# Side-chain replacements in a nanobody against VirB7

The target is the type IV secretion system putative lipoprotein VirB7, from the Bacteroidota/Chlorobiota group.

Target sequence: MKRIIPAIFLMLLLTGCSRDLKAVYSNENGSPVKQGGAKPFTFEVYSELEIVKIRTYHWNDGKGSPAGDIILVGADGKERRRWNAEAKTGRNGVASAIWEAETGIILKPGRYSVKTSDDRTWSYNEASLGAGFTSIYTQK

Starting nanobody, numbered sequentially rather than by an antibody scheme: EVKLVESGGGLVQPGGSLRLSCAASGSISRLYEMGWYRQTPGKQRDLVADITYDGSTIYGDSVKGRFTISRDNTKNTVYLQMNSLKPEDTAVYYCYGESRLGNEYWGQGTQVTVSS

This is the structural model for those sequences.
Amino acid sequence: MKRIIPAIFLMLLLTGCSRDLKAVYSNENGSPVKQGGAKPFTFEVYSELEIVKIRTYHWNDGKGSPAGDIILVGADGKERRRWNAEAKTGRNGVASAIWEAETGIILKPGRYSVKTSDDRTWSYNEASLGAGFTSIYTQK
Amino acid sequence: EVKLVESGGGLVQPGGSLRLSCAASGSISRLYEMGWYRQTPGKQRDLVADITYDGSTIYGDSVKGRFTISRDNTKNTVYLQMNSLKPEDTAVYYCYGESRLGNEYWGQGTQVTVSS
């Protein structure tokens, strides 16, 4: 019936990134990746922000990487938080290509960096300026 | 914020051809996978075609041999060449994109109607 179709269109209008998670910081791209010494991902927080998830990419020449830790570091170089990450399979089928942490913390304005416990398997390329591929999410 | 914009839909006679385009823009515009799904009223979205940044392709069974997906990575654009169109190809066609970290993006859809 036509009323069901309008409900479907309304659902489509809401399916953007407005209701679930939004990647507020991200340096990934589709270009081929390298491994063997990714740099930390540095970002600037300008106003108080809750972050709920961090993902890092660990394609590692198609081998993936057993999940270790994702670490948040402040501008003073000190560890603020450390999470034991959960491994996820990449869309291309590589097991443990994605590390994921549920973070649930509020960041004050300042400079932060993300590190991982295994920068040798953390994917990067020239487009990321050598920094490991990272996405940081907020809840909309 | 990634935005996907489709174009090229319309009305075509059976046996005709149509070419769809989808351009990605925004802060993460170089998606790893791009492709097309289609949906008829009351049904789930079905895979039509998918292509990776490296050019690997997958096609839905009902379109193999008739549809060709391609992409231009310099324009962040994916194309769907649809030949030998049949009435059962009538649907809304949605552009789809996925980042390496698994972020999913959908276009608003474009109508394709195959009718005499």

All structures and outcomes here are computed predictions, untested at the bench.

## Round 1: Glu33→Asp + Leu101→Ser

With Glu33→Asp + Leu101→Ser, the nanobody is predicted to bind far more weakly. In the starting design, Leu101 of CDR3 nestles among target residues including Arg55, Tyr57 and Ile98, while Glu33 of CDR1 forms a salt bridge with target Arg91. The variant cannot be placed reliably, but serine probably leaves the leucine site underfilled. The starting design remains the current lead.

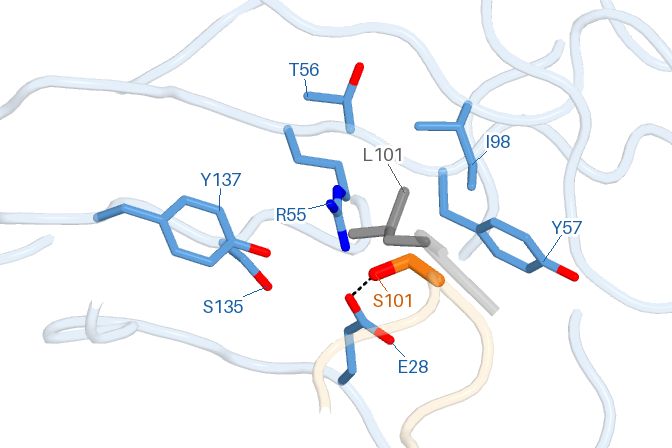
Leu101→Ser, with the old side chain gray, the new one orange and target residues, including Arg55, Tyr57 and Ile98, blue. Throughout, dashed lines are the polar contacts of just the one model drawn; the discussion ignores those that don't recur across predictions.

## Round 2: Tyr53→Phe + Gly102→Leu

Predicted affinity increases with Tyr53→Phe + Gly102→Leu, and both carry forward. In CDR2, Phe53 still rests on target Gly30 and Ser31, without tyrosine's hydrogen bond. Where Gly102 only grazed target Arg55, leucine reaches target Lys88, Arg91 and Ile98. That added packing may outweigh losing the hydrogen bond and binder Tyr32's contact with target Asn92.

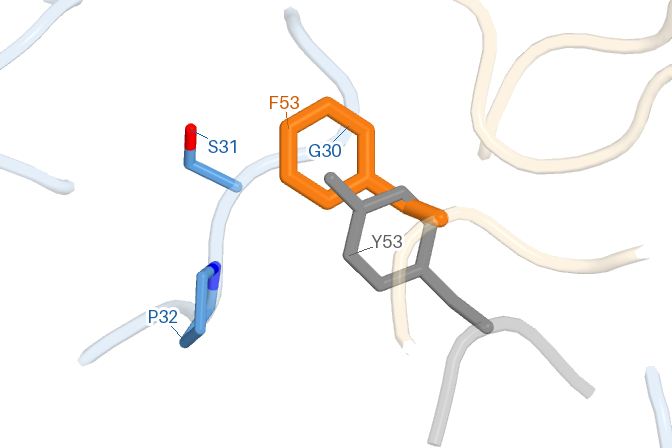
Tyr53→Phe beside target Gly30, Ser31 and Pro32.

## Round 3: Thr52→Tyr + Leu102→Glu

Thr52→Tyr + Leu102→Glu is predicted to impair binding and is dropped. Binder position 52 trades packing against target Arg3 for a glancing contact with Arg91. Glu102 still touches target Ile98, and adds a salt bridge to Lys88 and a hydrogen bond to the Arg91 backbone. These gains may not repay the cost of stripping water from a carboxylate.

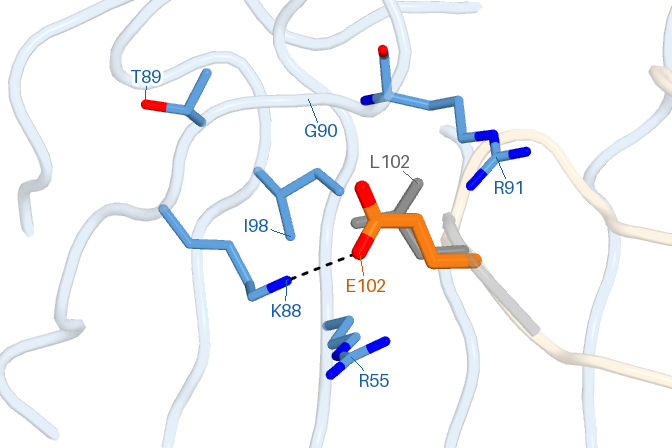
Leu102→Glu near target Lys88, Arg91 and Ile98.

## Round 4: Ser56→Ala + Arg100→Ile

Predicted affinity decreases sharply with Ser56→Ala + Arg100→Ile, so the current lead stands. Binder Arg100 hydrogen-bonds to the backbone of target Asn29, Gly30 and Ser31 and lies against Val33, Tyr57 and Phe133. Isoleucine, with no side-chain donors, keeps only the Tyr57 contact and a backbone bond to target Glu28. Releasing this loop is the likely cost, although Ala56 also loses a backbone bond to target Arg3.

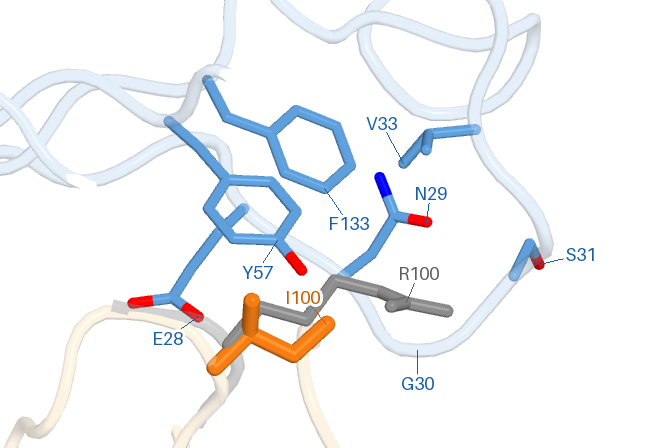
Arg100→Ile with target Glu28 to Ser31, Tyr57 and Phe133.

## Round 5: Glu33→Val + Ile58→Thr

The design with Glu33→Val + Ile58→Thr is predicted to bind more tightly and becomes the current lead. Val33 gives up salt bridges to target Arg3 and Arg91 but still leans on Arg91, which gains a salt bridge with binder Asp50 and contact with binder Tyr32. Thr58 lets go of target Arg3 and Ile5. A good setting for Arg91 seems to matter more than holding the target's N-terminus.

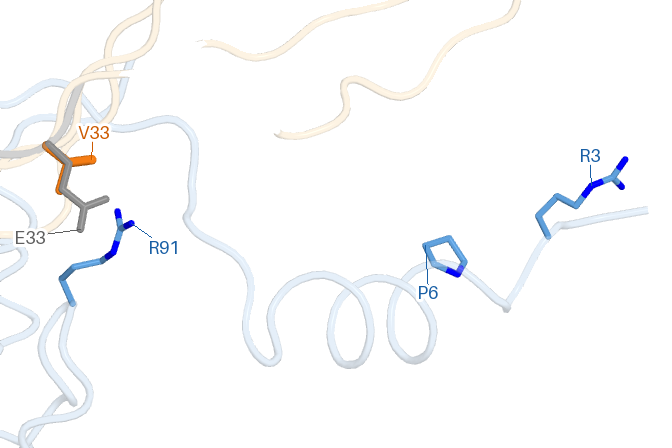
Glu33→Val with target Arg3, Pro6 and Arg91.

## Round 6: Arg30→Val + Asp50→Glu + Phe53→Tyr + Leu102→Gln

Together these replacements are predicted to improve binding, and all four are kept. Val30 loses a hydrogen bond to target Ser31 but settles against Gly30, preserving their backbone bond. Glu50 retains the salt bridge to target Arg91, and Tyr53 covers the same residues as phenylalanine.

Gln102 stays against target Ile98 and exchanges Arg91 packing for a hydrogen bond to the Thr89 backbone. A neutral amide plausibly suits this partly polar spot, though no single replacement can take the credit.

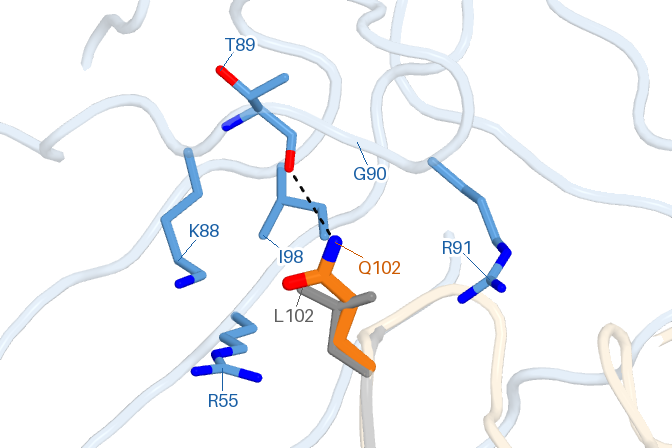
Leu102→Gln among target Thr89, Arg91 and Ile98.

## Round 7: Ser99→Asn + Leu101→Val

Ser99→Asn + Leu101→Val is predicted to impair binding severely and is set aside. Asn99 preserves serine's hydrogen bond to target Glu28. Val101, however, holds only target Arg55, losing Glu28, Thr56, Tyr57, Ile98, Thr134 and Ser135. Hydrophobicity alone appears insufficient, since the shorter, β-branched valine lacks leucine's reach.

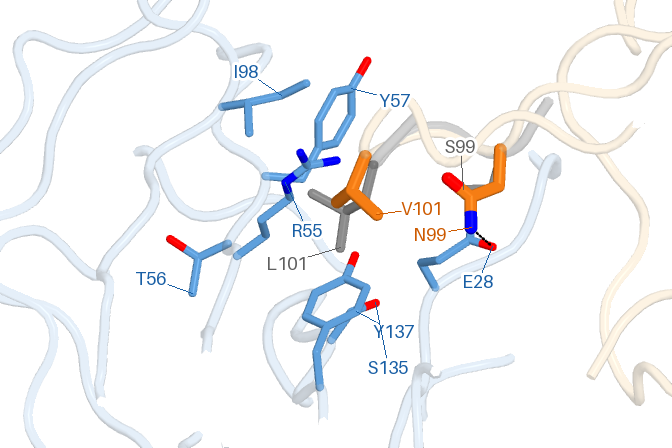
Ser99→Asn + Leu101→Val with target Glu28, Arg55, Tyr57 and Ile98.

## Round 8: Arg100→Trp + Gln102→Tyr

Much weaker binding is predicted for Arg100→Trp + Gln102→Tyr, and neither is kept. There is no trustworthy model of this complex to inspect. Rigid aromatic rings probably cannot reproduce the hydrogen bonds that binder Arg100 and Gln102 make to the target's loop backbones.

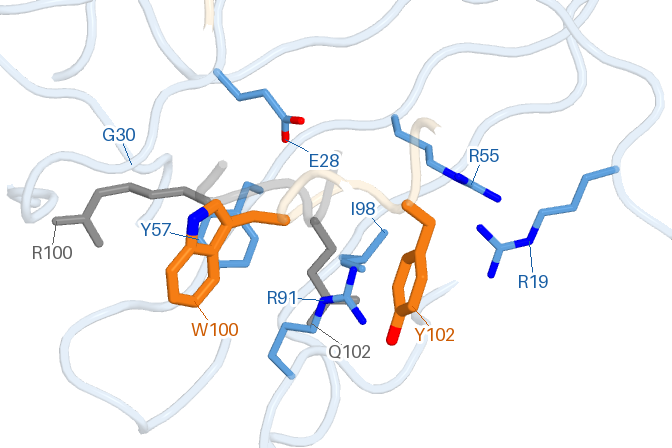
Arg100→Trp + Gln102→Tyr near target Glu28, Tyr57, Arg91 and Ile98.

## Round 9: Leu31→Trp + Glu50→Asp

With Leu31→Trp + Glu50→Asp, predicted affinity decreases and the current lead stays. Trp31, like leucine, merely brushes target Gly30. Asp50 still pairs with target Arg91, but binder Glu98 no longer does, and binder Ile28 leaves target Glu28 and Asn29. The shorter acid may reposition Arg91, or the bulky tryptophan may disturb CDR1.

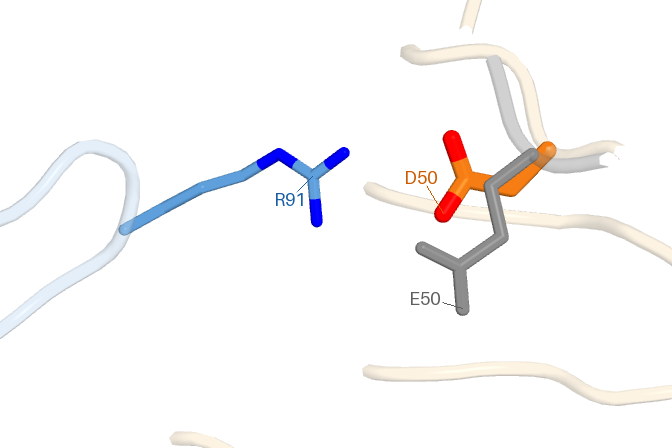
Glu50→Asp beside target Arg91.

## Round 10: Glu98→Ser + Leu101→Gly

The Glu98→Ser + Leu101→Gly variant is predicted to bind far more weakly and is discarded. Its position on the target is uncertain. Still, serine cannot replace Glu98's salt bridge to target Arg91, and glycine has no side chain to lay against the target strands that Leu101 covers.

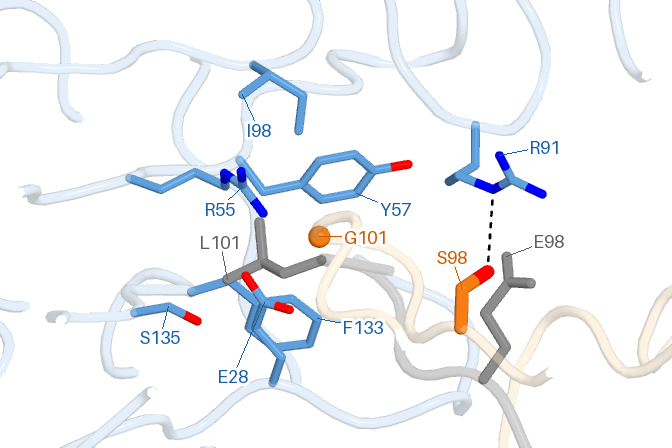
Glu98→Ser + Leu101→Gly with target Arg55, Tyr57, Arg91 and Ile98.

## Round 11: Val30→Arg + Gln102→Gly

Restoring two starting residues through Val30→Arg + Gln102→Gly is predicted to impair binding, so the current lead is retained. Arg30 regains its hydrogen bond to target Ser31 but loses valine's packing with Gly30. Gly102 forfeits the bond to target Thr89 and scarcely reaches Ile98. The recovered bond apparently does not cover these losses.

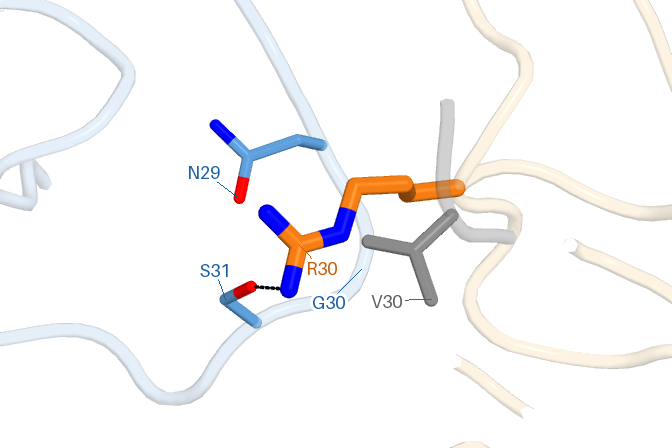
Val30→Arg alongside target Asn29, Gly30 and Ser31.

## Round 12: Val30→Ile + Tyr32→Gln + Tyr53→Phe + Leu101→Asn

Predicted affinity decreases greatly with this set, which is not adopted. The nanobody shifts: its residues 30, 53 and 101 lose steady contact, and Gln32 only skims target Arg91, where tyrosine rested. Polar asparagine in the leucine site is my main suspect, especially as Phe53 was tolerated earlier, but its effect is not isolated.

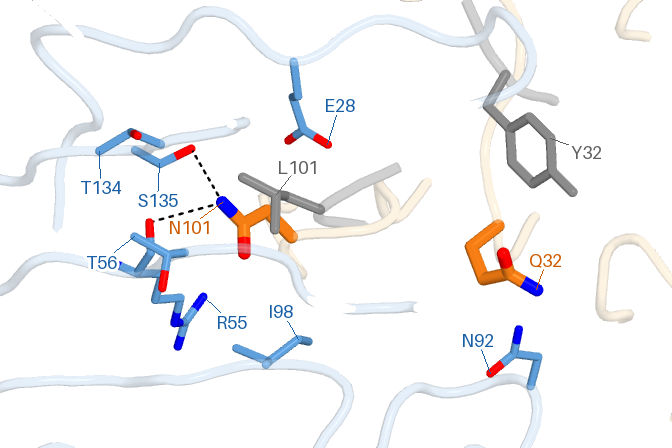
Tyr32→Gln + Leu101→Asn with target Glu28, Arg55, Asn92 and Ile98.

## Round 13: Tyr53→Phe + Ser99→Tyr + Arg100→Val + Leu101→Glu

This combination is predicted to bind much more weakly, leaving the current lead in place. No dependable arrangement emerges. Presumably Val100 cannot hold the target's Asn29 to Ser31 backbone as arginine does, Glu101 brings charge to a site suited to leucine, and Tyr99 may crowd target Glu28.

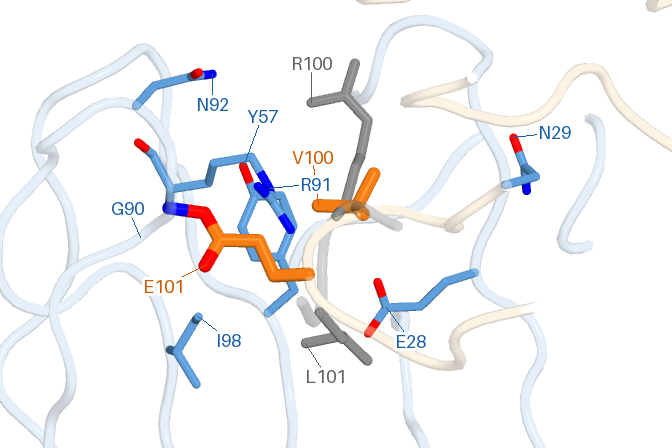
Arg100→Val + Leu101→Glu near target Glu28, Asn29, Tyr57 and Ile98.

## Round 14: Arg100→Gln + Asn103→Arg

Arg100→Gln + Asn103→Arg brings a large decrease in predicted affinity and goes no further. The modelled complex is too uncertain to assign contacts. Glutamine can donate hydrogen bonds but lacks the length and charge of Arg100, while Arg103 may disrupt asparagine's hydrogen bond and packing with target Tyr137.

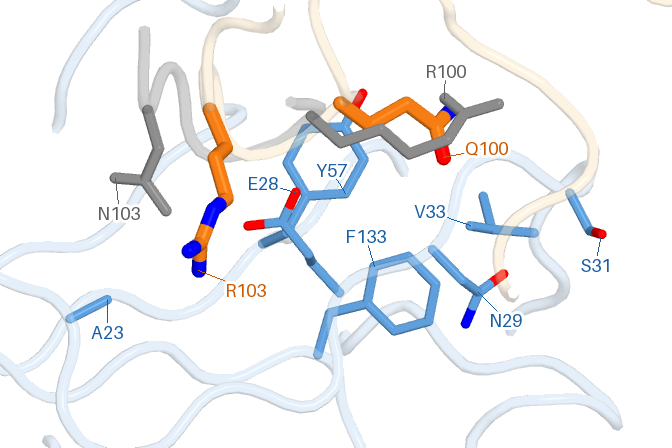
Arg100→Gln + Asn103→Arg with target Ala23, Glu28, Tyr57 and Phe133.

## Round 15: Tyr53→Leu + Asn103→Phe

Predicted affinity is essentially unchanged by Tyr53→Leu + Asn103→Phe, and the current lead holds. Phe103 loses the hydrogen bond to target Tyr137 but lies against both it and Leu21. Leu53 keeps target Gly30 while giving up Ser31 and Pro32. Gains and losses may cancel, or both binder positions may be tolerant.

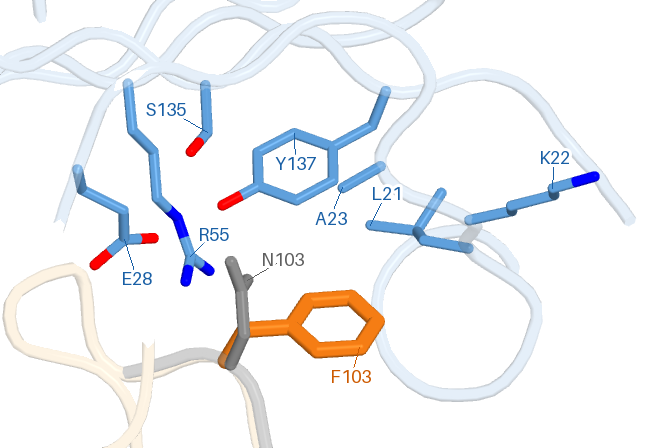
Asn103→Phe beside target Leu21, Ala23 and Tyr137.

## Round 16: Arg100→Phe + Gln102→Gly

Arg100→Phe + Gln102→Gly is predicted to impair binding greatly and is rejected. The model finds no convincing placement. Gly102 accompanied a smaller decline in round 11, which points toward Phe100, whose ring cannot supply arginine's hydrogen bonds to the target loop.

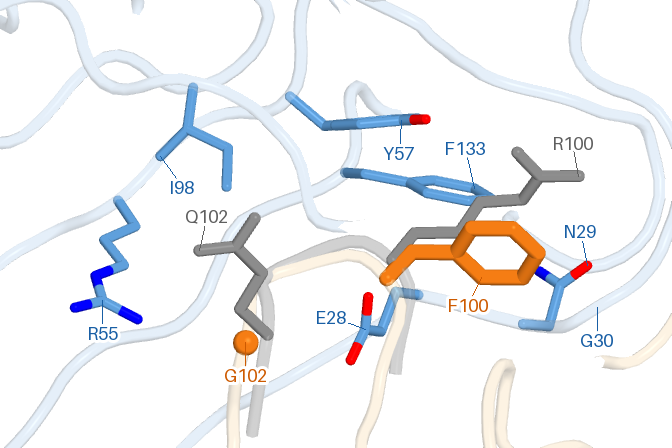
Arg100→Phe + Gln102→Gly among target Asn29, Gly30, Tyr57 and Ile98.

## The final design

The best design comes from round 6 and is predicted to bind far more tightly than the start, with a confidently modelled interface. It carries Arg30→Val + Glu33→Val + Asp50→Glu + Ile58→Thr + Gly102→Gln.

Final sequence: EVKLVESGGGLVQPGGSLRLSCAASGSISVLYVMGWYRQTPGKQRDLVAEITYDGSTTYGDSVKGRFTISRDNTKNTVYLQMNSLKPEDTAVYYCYGESRLQNEYWGQGTQVTVSS

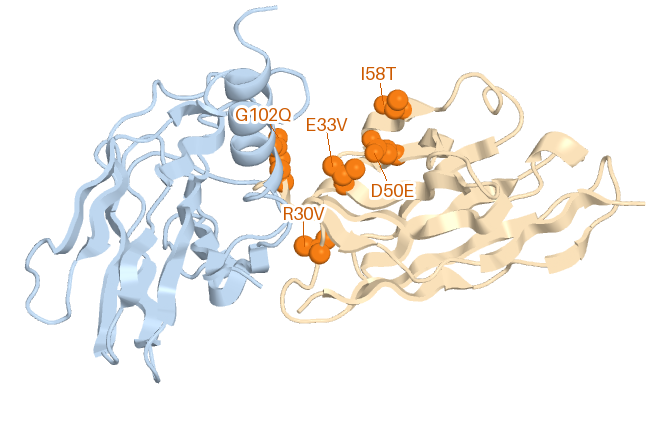
The final complex, with the target pale blue, the binder pale orange and side chains that differ from the start as orange spheres.

## What this target wants from a binder

The predictions favor an interface built on binder Arg100, which hydrogen-bonds to the target's Glu28 to Ser31 loop, and Leu101, which fits against the strands around target Tyr57. Every variant altering either fares far worse, though always alongside other replacements.

They also favor surrounding target Arg91 with two binder acids, Glu50 and Glu98, and packing from Tyr32 and Val33. Binder position 102 appears best served by a neutral side chain that reaches target Ile98, with glutamine also bonding to Thr89. Binder Val30 and Tyr53 cover the loop at target Gly30, and positions 53 and 103 seem to allow some latitude.

The models argue against shortening Leu101 or making it polar, replacing Arg100 with a hydrophobic residue or glutamine, and putting glycine or glutamate at binder position 102.